# Nanobody design against a Fodinibius FAS1 domain-containing protein

An arginine projects from a helix of the target and meets glutamates from both the framework and the CDR3 loop of the starting nanobody. Beside it lies a patch of methionines and small polar residues. The target is a FAS1 domain-containing protein from Fodinibius, possibly one domain of it, and the binder is a 125-residue VHH.

Target sequence: MKYFQKIFRFALTLSLLIAFSDVHAQSILEKLKSNSQTSQFAQALENTGVDNRINQAGPFTVFAPTNAAFDKLSVGQKSDSNLLLNHILTGMATERSLRAMSDITCLSGKTISVQNKNSTNLTIESNRISVSNIKTSNGVIHIIDGVIK

Starting binder: QVQLVESGGGLVQTGGSLRLSCAASGRTSSLAAMGWFRQAPGKEREFVSSIYLSDGRTFYANSVKGRFTISRDNAKNTVYLQMNSLKAEDTAVYYCAAAKRPRGFLPDENNYNYWGQGTQVTVSS

Predicted complex (target, then binder):
Amino acid sequence: MKYFQKIFRFALTLSLLIAFSDVHAQSILEKLKSNSQTSQFAQALENTGVDNRINQAGPFTVFAPTNAAFDKLSVGQKSDSNLLLNHILTGMATERSLRAMSDITCLSGKTISVQNKNSTNLTIESNRISVSNIKTSNGVIHIIDGVIK
Amino acid sequence: QVQLVESGGGLVQTGGSLRLSCAASGRTSSLAAMGWFRQAPGKEREFVSSIYLSDGRTFYANSVKGRFTISRDNAKNTVYLQMNSLKAEDTAVYYCAAAKRPRGFLPDENNYNYWGQGTQVTVSS
């Protein structure tokens, strides 16, 4: 009994330390902010308060535009909450599960298409996924080469 | 615990129909969604169809839309997959799956806590 209780407490504390220290699973927002390709989209999420929609347990799926794509938007578009919400799903939608679908519905209520489902050029509403399945503590990120309008 | 038992698989000719059943037993009141996945030899398991048990909202893989229909009988804790216009590419082991607290995107297999042992469907040309 005594050794079981010690082992249980040790395992619990080790799990907490791992979660805090070196395998810190960053949230979607933290990953977007720290990634050099998605920092402008992350800033827009914070500036609009849309980040509150994904600052929860989730899971969520985010299609994150590259900075190159996002920088082409007008100031008004960068602050348009519905445009940003086009990029967010509830639930964990991995690349493999997306390939099973022809369309999906975003948090904005917009239905977006899934294209090129049998190739390396998997495409969401005509935007190619360049990096897929970025795991986070509360969902998954797919980096896209355009903006879902 | 929840147990899932599939039935209704078999051999059928192209263009034919089959109806699969999945009966859930055990702590079934905890279930919020059920669905079907399939795996052909040498391929990854893929989504087929799913249904929310509370409101009956459904999802279908594009490859089966218009041919397959998922339905539920909550009184019997059973879901059905009506498979019409079967093609050789539908040949697979079909697995029933059930989820306690699915989070939105039911086509993703990571939502499912419980899995059946599968039933073989073979479509001969």

All structures and binding effects here are computed predictions, not laboratory measurements. Numbering is sequential along each chain and follows no antibody scheme. Mutations are always in the binder, and each trial is built on and compared with the reference, the best design so far.

## CDR3 at the target helix

Trial 1 is Asp108→Trp + Glu109→Trp. Asp108 packs against target Met92 and Ser97 and hydrogen-bonds to Thr94 and Ser97, while Glu109 forms a salt bridge with target Arg96. The predicted effect on binding, judged against the reference, is a large reduction. No reliable bound arrangement emerges. Bulky rings probably cannot replace these polar interactions, though the two mutations cannot be separated.

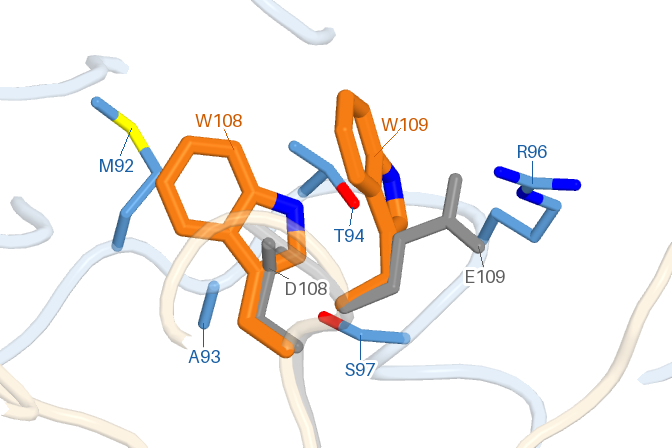
Asp108→Trp + Glu109→Trp overlaid on the reference pose near target Thr94, Arg96 and Ser97, with old side chains gray, new ones orange and target residues blue. These views use one predicted model apiece and draw its polar contacts as dashes; the text follows the consensus of the predictions, so the two can differ.

Trial 2 is Phe59→Leu + Asp108→Ser. Phe59, in CDR2, only grazes target Met101, and Asp108 bonds to target Thr94 and Ser97. This variant is predicted to be a much weaker binder than the reference. Its placement on the target is uncertain. Serine may be too short, or lack the charge, to keep the aspartate's bonds, but the leucine could also contribute.

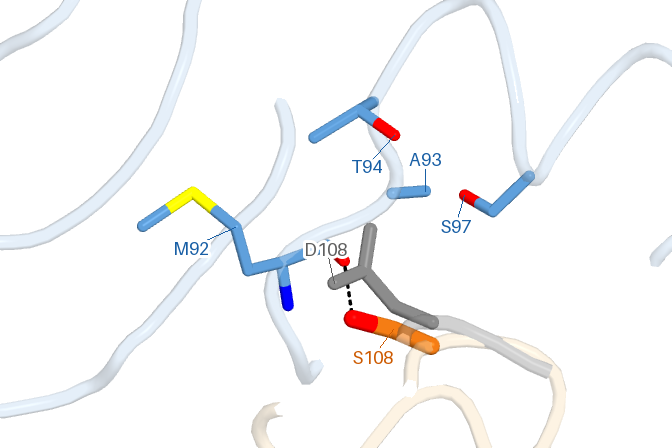
Asp108→Ser beside target Met92, Ala93, Thr94 and Ser97.

Trial 3 is Phe59→Leu + Phe105→Glu. Phe59 lies at the edge of target Met101, whereas Phe105 rests against target Gly91, Ala93, Ser97, Met101 and Ile104. Following these mutations, computed binding is sharply reduced, and no dependable complex is found. Burying a carboxylate in a mostly nonpolar patch is a likely cost, although Phe59→Leu is again a possible cause.

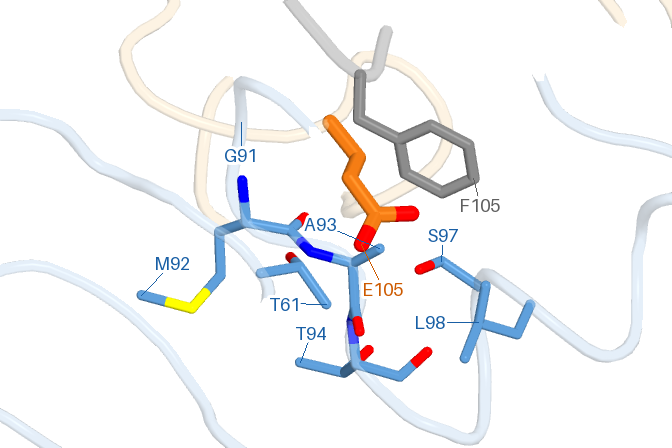
Phe105→Glu overlaid on the reference pose near target Gly91, Ala93, Ser97 and Leu98.

Trial 4 is Glu109→Gly alone, at a residue that pairs with target Arg96. Afterward, the binder is expected to hold the target far more loosely than the reference does. The new contacts cannot be resolved. The result suggests that the salt bridge matters, and glycine may also make the loop too flexible.

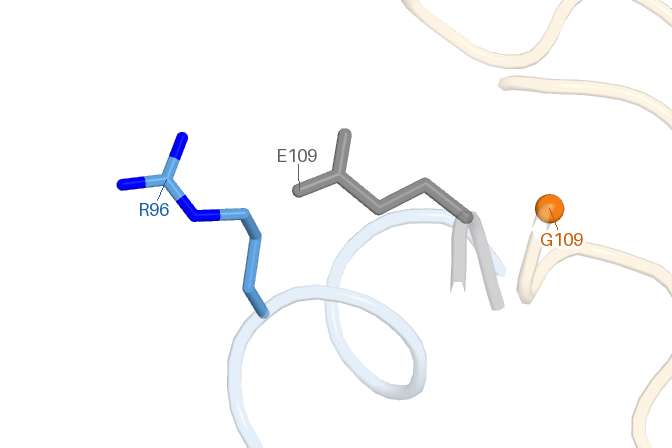
Glu109→Gly next to target Arg96.

## CDR3 near target Gly58 and Pro59

Trial 5 is Arg103→Pro. The arginine hydrogen-bonds to the backbone of target Gly58, leans on Pro59 and shares a main-chain hydrogen bond with Gly91. Relative to the reference, the mutation is predicted to strongly favor complex formation, and it is carried forward. Pro103 makes no persistent contact, while binder Asp108 gains packing against target Thr94. The contacts hardly explain so large a gain, but proline may hold CDR3 in a shape suited to binding.

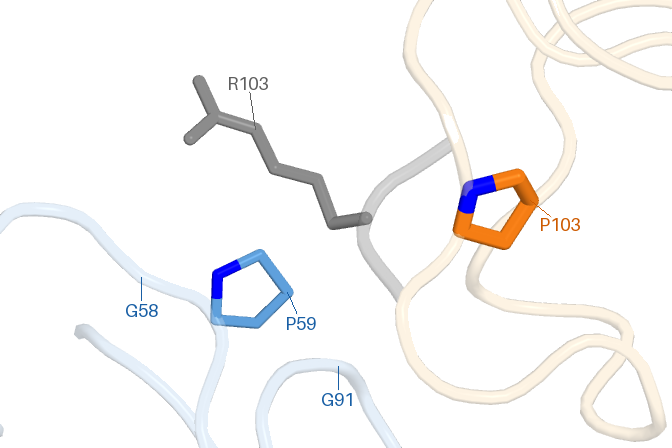
Arg103→Pro with target Gly58, Pro59 and Gly91.

Trial 6 is Arg101→Thr, at a residue that only brushes target Gly58. Judged against the new reference, the modelled effect on binding is about neutral, and the mutation is not kept. Thr101 has no lasting contact, and binder Phe47 picks up target Met101. The long, charged side chain apparently adds little here.

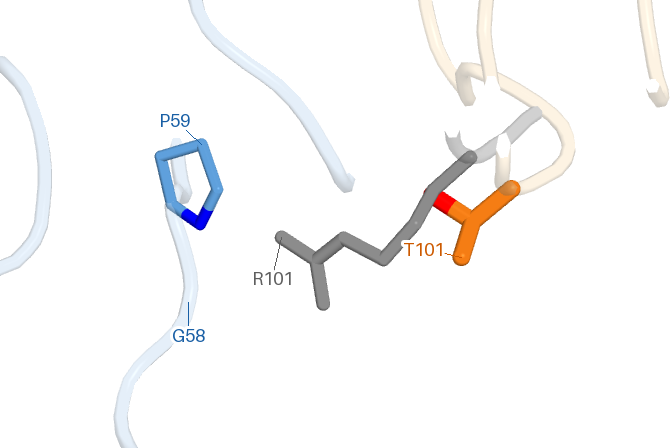
Arg101→Thr near target Gly58 and Pro59.

Trial 7, Arg101→Ser, replaces the same glancing neighbor of target Gly58. The variant is predicted to be about as effective a binder as the reference, which stays unchanged. Ser101 forms no stable contact, binder Phe47 again meets target Met101, and binder Phe105 gains a main-chain hydrogen bond with target Thr90. Both substitutions suggest that this position is peripheral.

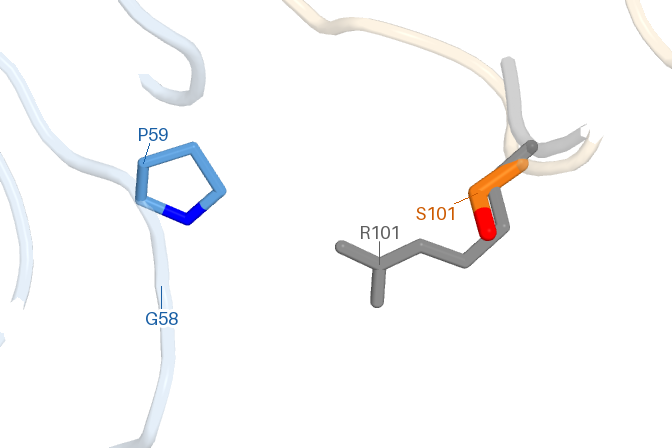
Arg101→Ser near target Gly58 and Pro59.

## CDR3 against target Met101

Trial 8 is Pro107→Gly + Asp108→Phe. Pro107 sits against target Met101, and Asp108 lies along target Met92, Ala93, Thr94 and Ser97, hydrogen-bonding to the threonine and serine. Following the pair, predicted binding falls steeply, with no trustworthy placement of the binder. A looser backbone, lost hydrogen bonds or both could be responsible.

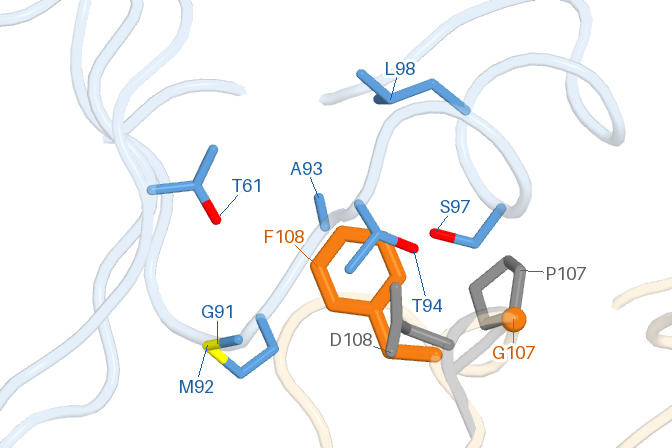
Pro107→Gly + Asp108→Phe overlaid on the reference pose near target Met92, Ala93, Thr94 and Ser97.

Trial 9, Pro107→Glu, changes only the residue resting on target Met101. After it, the modelled binder grips the target much more loosely than the reference does, and its position is poorly defined. Proline probably supplies both a nonpolar surface for the methionine and a backbone constraint, which glutamate would not preserve.

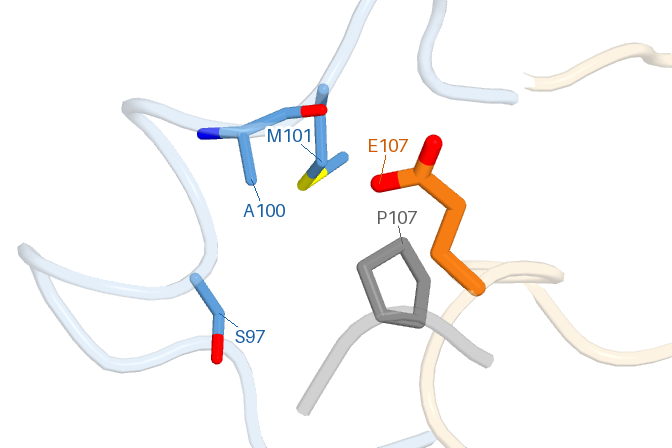
Pro107→Glu beside target Ser97, Ala100 and Met101.

## The patch around target Leu98

Trial 10 is Asp55→Gly + Phe105→Tyr. Asp55, in CDR2, has no regular contact, while Phe105 now touches target Ala93, Ser97, Leu98, Met101 and Ile104. Relative to the reference, the pair is predicted to favor complex formation, and both mutations are kept. Tyr105 trades target Met101 for Leu89 and hydrogen-bonds to the Ser97 backbone, while binder Phe47 and Asn62 take up Met101. Gly55 stays out of the interface. The added hydroxyl is a plausible reason, but no variant isolates it.

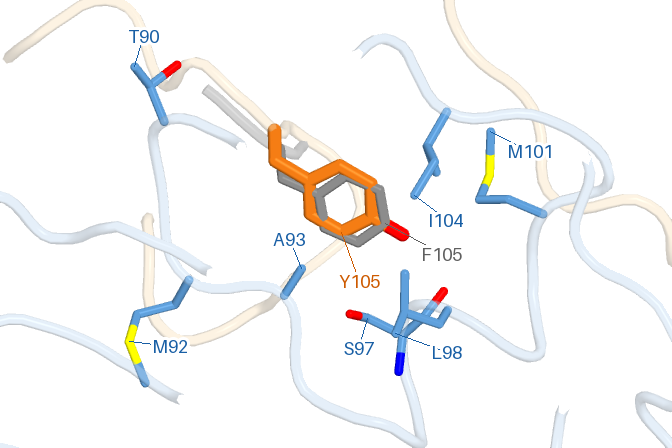
Phe105→Tyr among target Ala93, Ser97, Leu98, Met101 and Ile104.

Trial 11 is Gly104→Ala + Tyr105→His. Binder Gly104 skims target Thr90, and Tyr105 lies against target Leu89, Ala93, Ser97, Leu98 and Ile104. The computed effect on binding, judged against the reference, is a large reduction. Ala104 gains backbone hydrogen bonding to target Thr90, and His105 bonds to Ser97 and touches Met101 in place of Leu89. Binder Phe59 also reaches Met101, but Phe47 and Asn62 leave it, and Asn62 loses its main-chain bond to target Ala100. The smaller ring or the added methyl may shift the binder at the expense of these framework contacts.

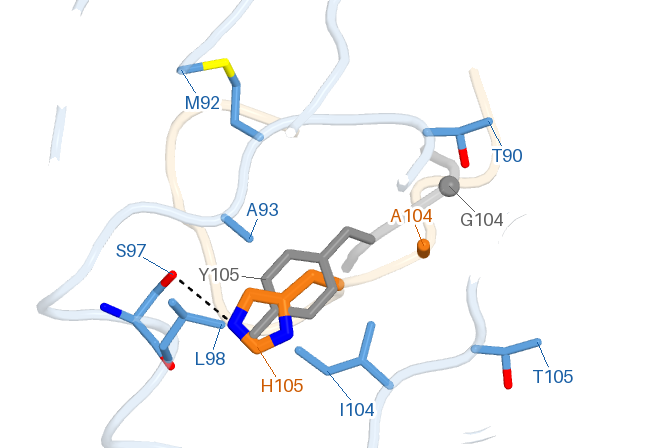
Gly104→Ala + Tyr105→His with target Thr90, Ser97, Leu98 and Ile104.

## CDR3 along target Thr90 to Thr94

Trial 12 is Asn111→Gln. The asparagine packs against target Met92 and hydrogen-bonds to its backbone. This variant is predicted to be a far weaker binder than the reference, and it yields no convincing complex. Since glutamine has the same amide one carbon farther out, the contact probably depends on exact reach.

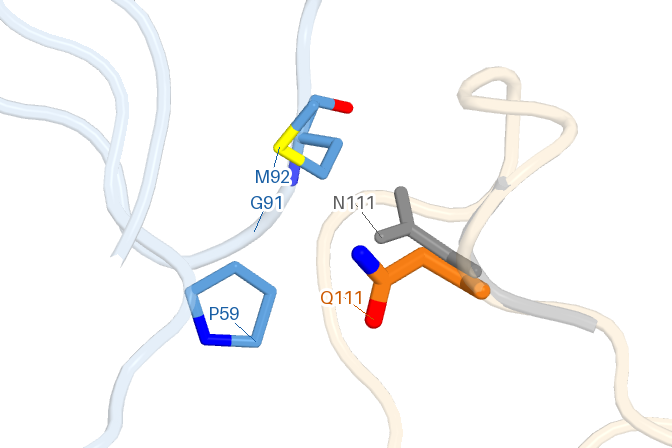
Asn111→Gln overlaid on the reference pose near target Pro59, Gly91 and Met92.

Trial 13 is Tyr105→Glu + Asp108→Leu. Tyr105 covers the patch around target Leu98, and Asp108 bonds to target Thr94 and Ser97. Following these mutations, modelled binding is greatly reduced, and no contacts can be assigned with confidence. Both may be mismatches, with a charge facing nonpolar residues and a hydrocarbon facing hydrogen-bond donors.

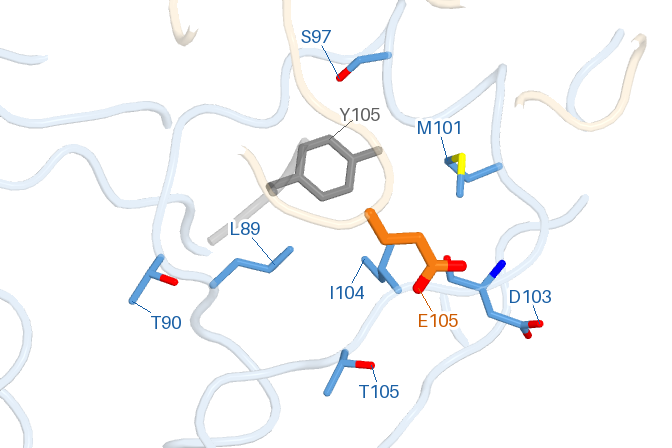
Tyr105→Glu overlaid on the reference pose near target Leu89, Ser97, Met101 and Ile104.

Trial 14 is Asp108→Ile + Asn111→Trp. Both original residues touch target Met92, with Asn111 bonded to its backbone and Asp108 to target Thr94 and Ser97. Afterward, the binder is predicted to hold on far more loosely than the reference. Its bound position is unclear. Lost hydrogen bonds and crowding by tryptophan are both possible causes.

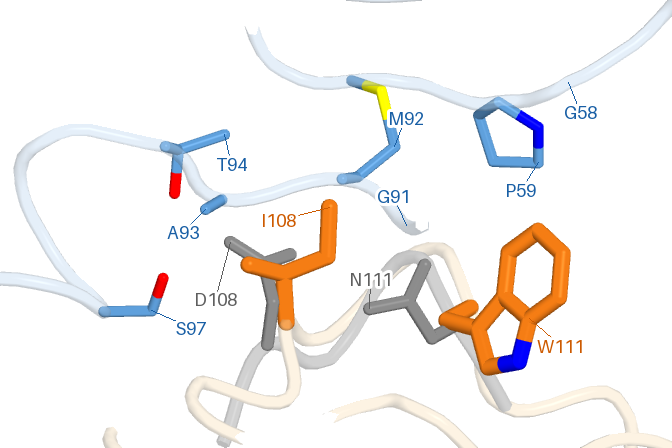
Asp108→Ile + Asn111→Trp overlaid on the reference pose near target Pro59, Met92, Thr94 and Ser97.

Trial 15 is Tyr52→Arg + Gly104→Ser. Tyr52, in CDR2, has no sustained contact, and Gly104 lightly meets target Thr90. Relative to the reference, the pair seems to favor complex formation in the prediction, and both are kept. Arg52 still lacks a steady partner, and Ser104 only grazes Thr90. Binder Pro103 now meets target Gly91, and binder Tyr105 adds packing with target Met92 and a hydrogen bond to Ser97, while binder Asn62 leaves target Met101. The loop may settle differently, but neither mutated residue's own contacts explain the gain.

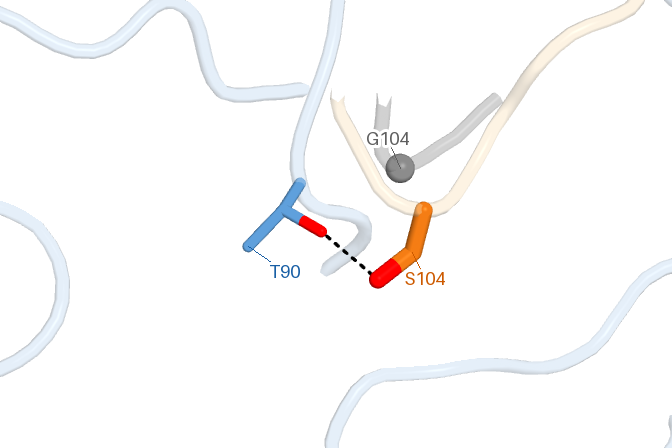
Gly104→Ser beside target Thr90.

## The whole interface

The best design overall is that of trial 15, carrying Tyr52→Arg + Asp55→Gly + Arg103→Pro + Gly104→Ser + Phe105→Tyr. It is predicted to bind far better than the starting nanobody, and its interface is modelled with confidence.

Final binder: QVQLVESGGGLVQTGGSLRLSCAASGRTSSLAAMGWFRQAPGKEREFVSSIRLSGGRTFYANSVKGRFTISRDNAKNTVYLQMNSLKAEDTAVYYCAAAKRPPSYLPDENNYNYWGQGTQVTVSS

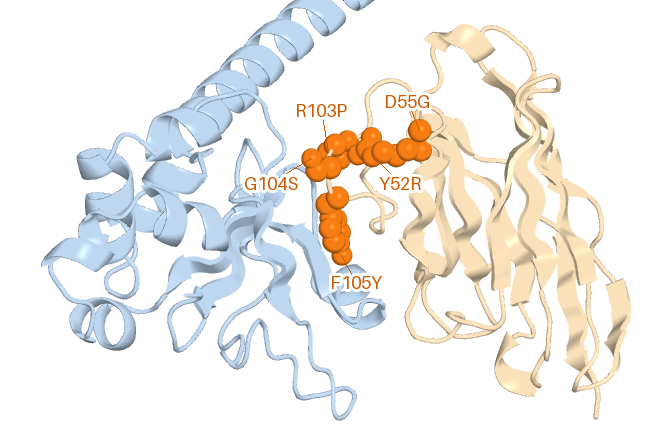
The final complex, with the target pale blue, the binder pale orange and side chains that differ from the start as orange spheres.

The predictions favor a CDR3 with a large aromatic residue at 105, tyrosine in the best design, against target Leu89, Leu98 and Ile104. They favor proline at binder 103 and 107, probably in part for loop shape. On the polar side, they favor Glu109 opposite target Arg96, Asn111 at target Met92, and Asp108 at target Thr94 and Ser97, although Asp108 is never mutated alone. The framework, left unchanged throughout, completes the site: Glu44 and Arg45 meet target Arg96, Phe47 meets target Met101, and Asn62 meets target Ala100.

Binder position 101 tolerates small polar residues, and serine is accommodated at 104. The predictions disfavor glutamate at 107, glycine at 109 and even a slightly longer amide at 111. They also disfavor every tested combination that replaces Asp108 or puts glutamate or histidine at 105.